# Remodelling a minibinder against a nucleotidyl transferase domain

The target was a polymerase nucleotidyl transferase domain-containing protein from Desulfovibrionaceae, possibly a single domain of it.

Target sequence: MTATTQTKHPPAGLEALATQIRPVLERYGVVSASVFGSLARGEERPESDVDLLVEFDANATLLTLAGLEAELCRELGREVDVVTPRGLKKMIRPQVMAEQVRIYG

The 73-residue binder began as: EIYIRKNLPARRLFVALSEENAEVRIDREFRRRIRERGVSEERIVRILRRAADEASVSTKDGDLVVRIRRRLQ

Here is the predicted structure of the unmutated complex.
């Protein structure tokens, strides 16, 4: 038996979200994805934005990110903000890294 | 002043967004490419504003020009 500490489980809503968007993430060359913000803190409302921290493969461009975001918005019927690790503003990086919940990769 | 061309590899683009100052010019060819992907200019601007501490949008010769500033410490 390992001395495993608690790890955050995705809430049931996040598991459904992850399942729904997985095919889109695969098509856009996403290496990994985490939610952060209100979804990660369990404070979401039905109309809440979805904040995703996404790592792309080396072929991604600005158009890849923009296309992914547009398709996710359509898939979910909600606003989706896709942010990369390099695109995170310095002031919010510690909070995002602490609260993020991995949903893909 | 950094000119960001469309279709640049993600690493080059993200490095440019790590600079304190960057300029993204959305010309006619760039607009054609985003239209083919169902992406609006407004989405491009939103993404850039989200990555920046300060941003301005202007038009030059029919092209959209987005200037961004990030405080890198």
């Amino acid at each position: 038996m390992t001395a495993t500490t608690q790890t955050k489980h995705p809430p049931a809503g996040l598991e459904a979200l992850a399942t729904q968007i997985r095919p889109v993430l695969e098509r856009y060359g996403v290496v990994s994805a985490s939610v952060f913000g209100s979804l990660a803190r369990g404070e979401e409302r039905p109309e809440s934005d979805v904040d995703l921290l996404v790592e792309f493969d080396a072929n991604a461009t600005l158009l890849t990110l923009a296309g992914l975001e547009a398709e996710l918005c359509r898939e979910l019927g909600r606003e989706v903000d896709v942010v990369t690790p390099r695109g995170l503003k310095k002031m919010i990086r510690p909070q995002v890294m602490a609260e993020q919940v991995r949903i893909y990769g | 002043e950094i000119y960001i061309r469309k279709n640049l590899p993600a690493r080059r683009l993200f490095v440019a967004l790590s600079e304190e100052n960057a300029e993204v010019r959305i010309d006619r060819e760039f607009r054609r490419r985003i239209r083919e992907r169902g992406v609006s200019e407004e989405r491009i601007v939103r993404i850039l504003r989200r990555a920046a501490d300060e941003a301005s949008v202007s038009t030059k010769d029919g092209d959209l020009v987005v200037r961004i500033r990030r405080r890198l410490q």

The site on the target combined a hydrophobic helical face (L62, L63, L65, A66), an acidic pair (E69, D81) and a basic stretch around R86 and K89. All structures and effects here came from modelling and comparing predicted interfaces, and none was measured. Each candidate was made from, and judged against, the best design so far, called the incumbent.

## I47R

I47, on binder helix 3, rested against target L65 and A66. Arginine there was predicted to weaken binding sharply. No reliable complex emerged, plausibly because a charge is costly to bury against those side chains.

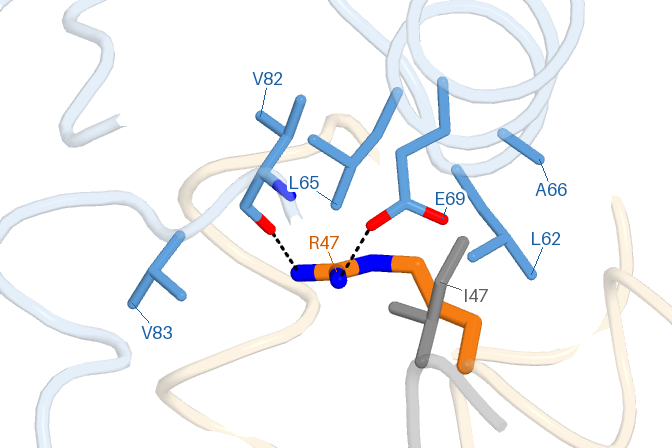
I47R near target L65, A66 and E69, with the old side chain gray, the new one orange and target residues blue. Each close-up shows one of several predicted models, with close polar atoms joined by dashes; a bond that most other predictions lack is treated as absent in the text.

## F14Q + F30I + R50K

Binder F14 touched target L65, T84 and R86, and F30 touched target L63. Binder R50 formed salt bridges with target E69 and D81 and a hydrogen bond to the V82 backbone. The replacements were predicted to weaken binding. Q14 and I30 made no persistent contact, while K50 kept the polar bonds but lost the packing against D81. Any of these losses could have mattered.

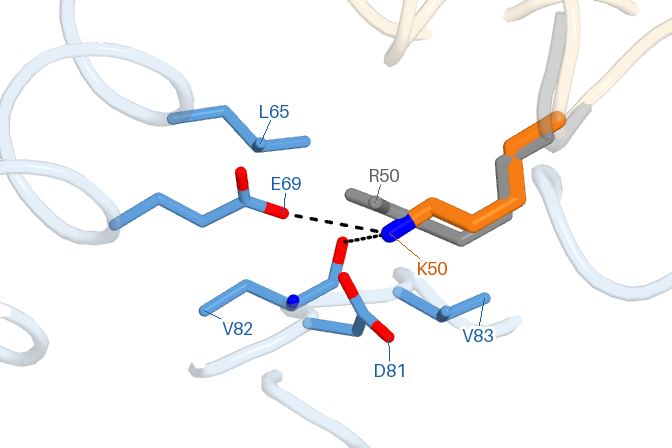
R50K beside target E69, D81 and V82.

## L13A

L13, on binder helix 1, leaned on target L62. Trimming it to alanine left predicted binding about the same. A13 only grazed L62, and binder F14 lost target R86, suggesting that neither contact contributed much here.

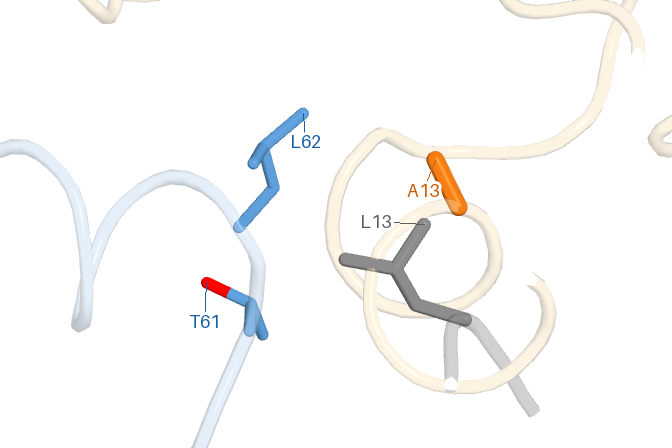
L13A beside target T61 and L62.

## R43M + R50E + A52P

Binder R43 lay across target A66, E69 and A70, pairing with E69. R50 bridged the target's acidic pair, and the A52 backbone hydrogen-bonded to target K89. This candidate was predicted to weaken binding greatly and could not be placed with confidence. Repulsion between E50 and the acids was a likely contributor, though it was not isolated.

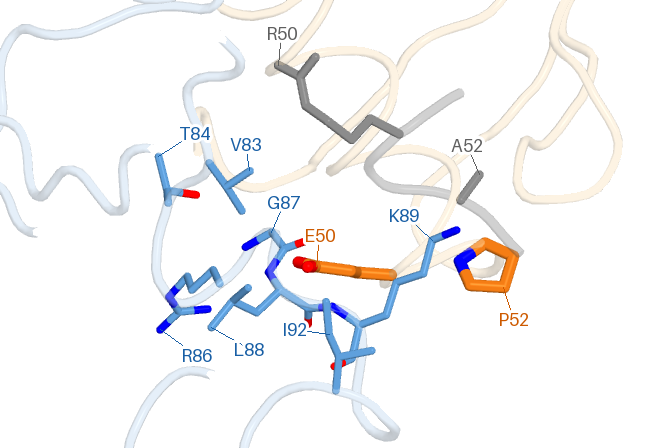
R50E and A52P overlaid on the incumbent's pose, near target V83, G87 and K89.

## A52Q

A52 sat in a binder loop, its backbone bonded to target K89. Glutamine was predicted to weaken binding. That bond disappeared, as did the one from binder R70 to the target R86 backbone. New packing elsewhere apparently did not compensate.

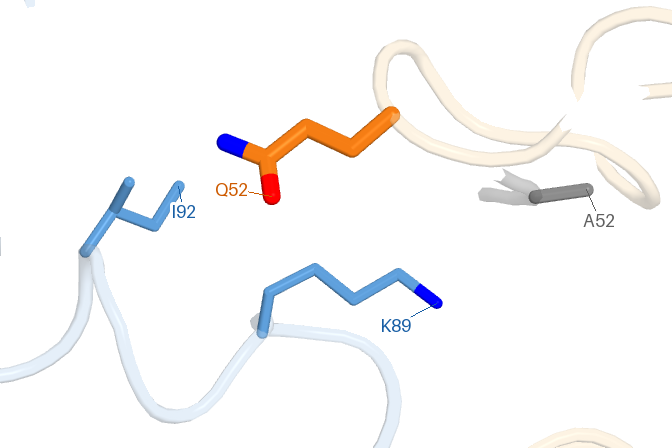
A52Q near target K89 and I92, with the old binder overlaid on the new pose.

## I47P

Proline replaced the binder isoleucine that met target L65 and A66. Binding was predicted to weaken severely, and no dependable arrangement was found. Proline probably disturbed helix 3 as well as removing hydrophobic surface.

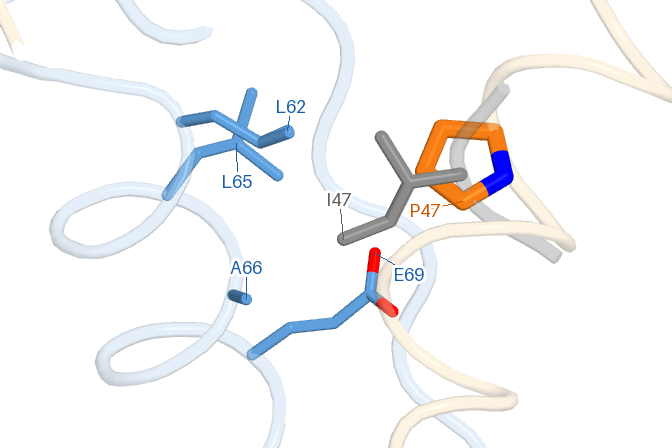
I47P overlaid on the incumbent's pose, near target L65 and A66.

## F14E + R50H + A51V

Binder F14 had covered target L65, T84 and R86, R50 had held the acidic pair, and A51 had brushed target G87 and K89. Together the replacements were predicted to weaken binding greatly. The binder shifted, and H50 met target V83 and K89 instead, while E14 and V51 made only faint contact. The lost salt bridges seemed the likeliest cause.

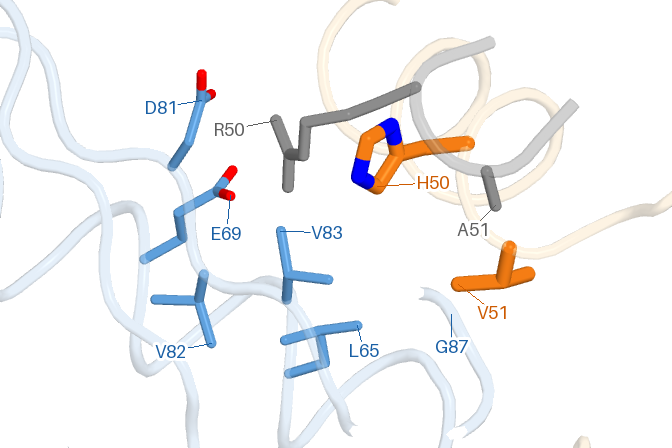
R50H and A51V near target E69, D81, V83 and G87.

## A10P + F14E

Binder loop residue A10 skimmed target A60 and T61, while F14 lay against target L65, T84 and R86. The pair was predicted to strengthen binding and became the incumbent. P10 had no stable partner and E14 scarcely reached R86, so the contacts explained little. A stiffer loop or attraction to R86 may have helped.

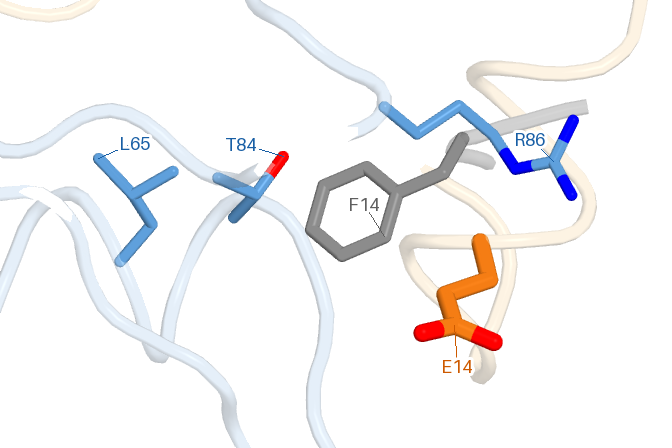
F14E beside target L65, T84 and R86.

## R11L + E14G

Binder R11 lightly touched target A60 and T61, as E14 did target R86. Predicted binding was essentially unchanged, and the incumbent stayed. L11 gained a main-chain hydrogen bond with target L62 and G14 remained near R86, so the effects may have been small or offsetting.

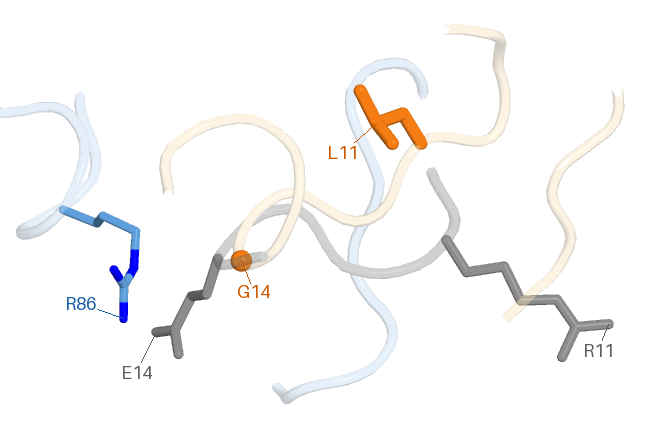
R11L and E14G with target R86, the old binder overlaid on the new pose.

## F30W + R50A

F30, on binder helix 2, contacted target L63, and R50 engaged target E69, D81 and V82. Replacing both was predicted to weaken binding substantially. Alanine kept none of those bonds, and tryptophan merely grazed target L62. Losing R50 again looked costly, although W30 may have contributed.

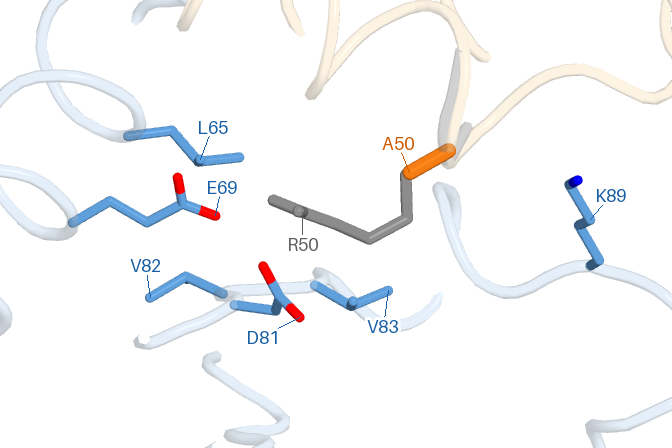
R50A near target E69, D81 and V82.

## I47F

In the incumbent, I47 fitted against target L65, A66 and E69. Phenylalanine was predicted to weaken binding sharply. Its ring met target L62 and L65 instead, suggesting that this position depended on shape as well as hydrophobicity.

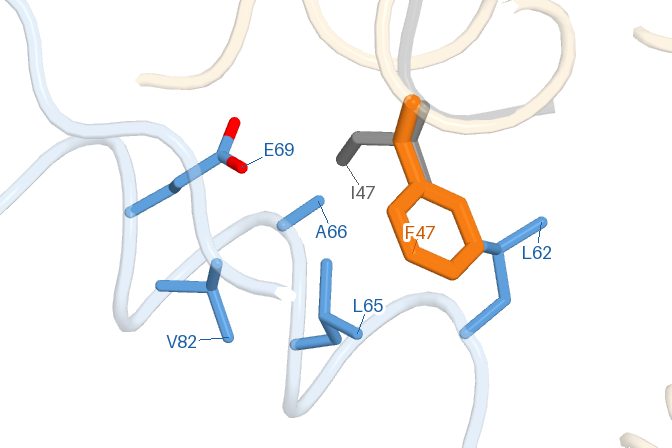
I47F among target L62, L65, A66 and E69.

## E14Q + R49Q

Binder E14 and R49 made marginal contact with target R86 and K89, respectively. The glutamines made little difference to predicted binding and were not kept. Q14 settled against R86 and Q49 stayed peripheral, so neither charge appeared essential.

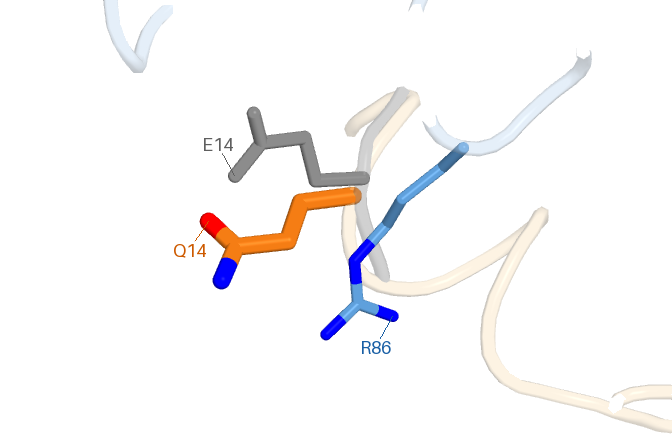
E14Q beside target R86.

## P9Q

Binder loop residue P9 had no consistent target partner. With glutamine, predicted binding held level and the incumbent remained. Q9 only brushed target T61, probably too lightly to matter.

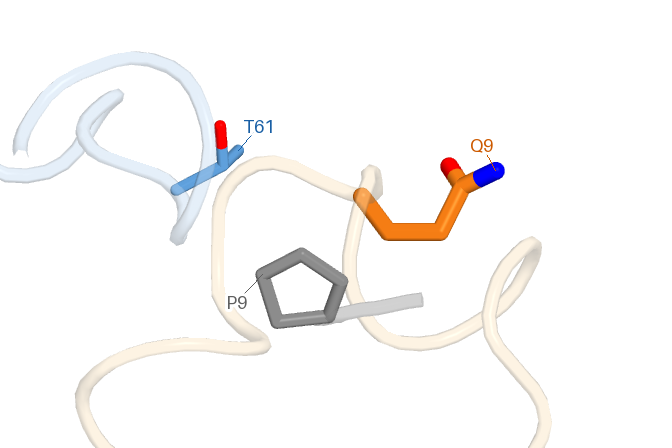
P9Q near target T61, with the old binder overlaid on the new pose.

## R12P + R33I + R37M

Binder R12 touched target A58, while on helix 2, R33 grazed target L63 and R37 pressed against it. The combination was predicted to strengthen binding and was carried forward. M37 kept the L63 contact, whereas P12 and I33 hardly touched the target. Nonpolar neighbours may have suited that leucine better, or proline may have steadied the loop, but the effects could not be separated.

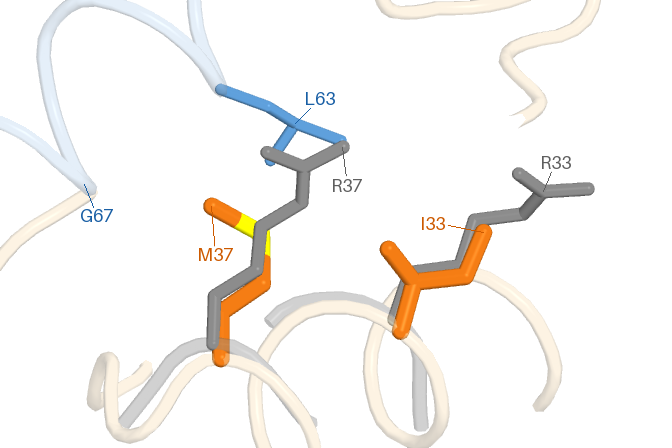
R37M and R33I near target L63 and G67.

## P10R

Binder P10 now rested on target T61. Arginine was predicted to leave binding much as it was and was not adopted. R10 made less contact, but a new hydrogen bond from the binder's P9 backbone to T61 perhaps compensated.

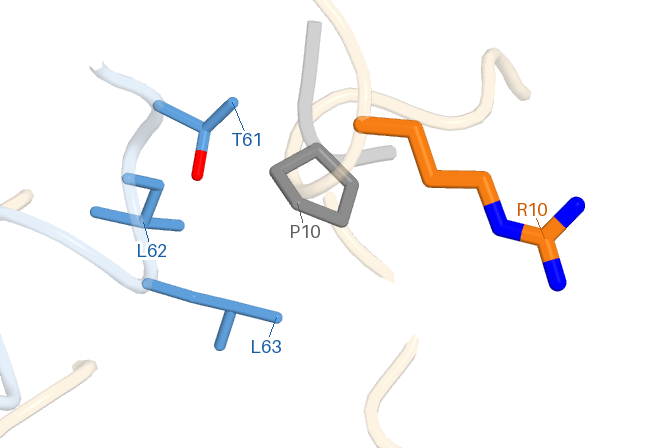
P10R near target T61, L62 and L63.

## L17Y + V39P

Binder L17 lay against target R86 and G87, and V39 against target A66. The replacements were predicted to weaken binding severely, leaving no trustworthy complex. Tyrosine may have crowded the interface, or proline may have distorted the loop before helix 3.

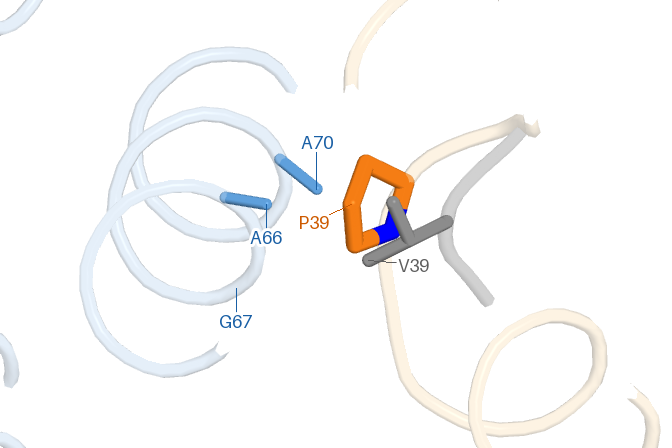
V39P near target A66, G67 and A70.

## P10A

This replacement returned binder P10, which contacted target T61, to the original alanine. It was predicted to weaken binding greatly. A10 made no lasting contact, and binder L13 lost both its main-chain bond to target A60 and its packing on T61 and L65. Position 10 seemingly helped to seat this segment, a role that proline or arginine could fill but alanine could not.

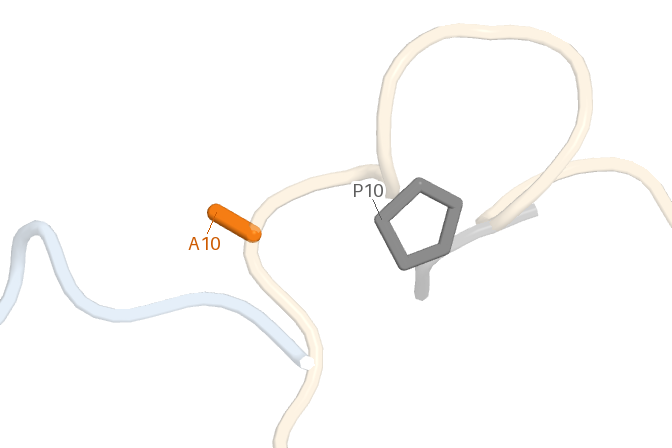
P10A, with the old binder overlaid on the new pose.

## L48A

L48, on binder helix 3, touched target L62. Alanine scarcely altered predicted binding, and the incumbent was retained. The contact vanished, perhaps harmlessly because other binder residues also covered L62.

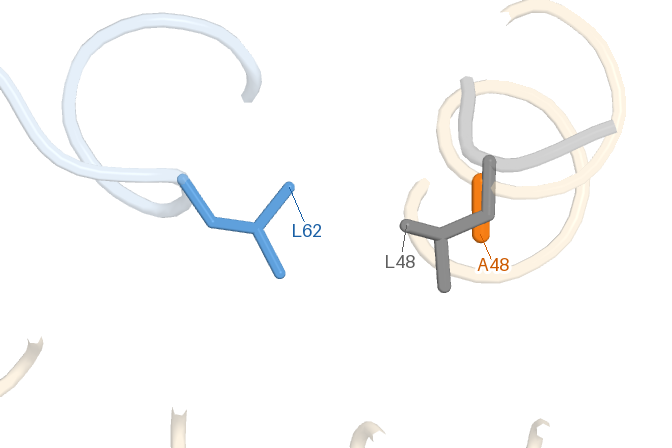
L48A beside target L62.

## A16L

A16, on binder helix 1, had no regular contact with the target. Leucine was predicted to strengthen binding, and this candidate became the incumbent. L16 only just reached target L62. It may have extended the hydrophobic surface, but so light a contact did not fully explain the gain.

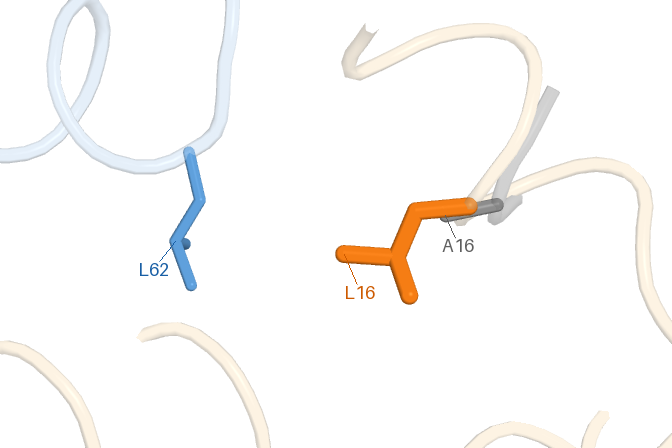
A16L beside target L62.

## A10P + R12P + F14E + A16L + R33I + R37M

The best design overall carried these replacements and was predicted to bind far more strongly than the start, with a confidently modelled interface.

Final sequence: EIYIRKNLPPRPLEVLLSEENAEVRIDREFRRIIREMGVSEERIVRILRRAADEASVSTKDGDLVVRIRRRLQ

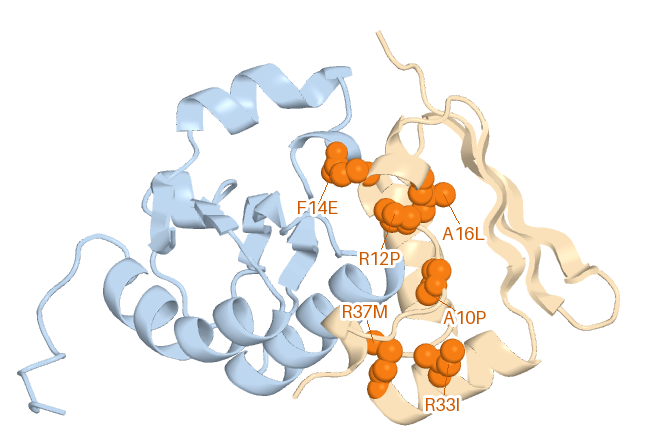
The final complex, with the target pale blue, the binder pale orange and side chains that differ from the start as orange spheres.

## What this target wanted from a binder

The predictions favored an interface anchored on binder helix 3, with isoleucine at 47 against target L65 and A66, and arginines at 43, 46 and 50 facing the target's acidic pair. Every candidate that replaced R50 fared worse, although each carried other changes too.

Around that core, they favored nonpolar binder side chains near target L62 and L63, including L16, F30 and M37. Alanine at binder position 52 preserved the backbone bond to target K89. Proline or arginine suited binder position 10, apparently by keeping L13 seated. Binder positions 9, 14, 48 and 49 were more forgiving.

The predictions argued against arginine, proline or phenylalanine at binder position 47, glutamine at 52, alanine at 10 in the remodelled loop, and the combination L17Y + V39P.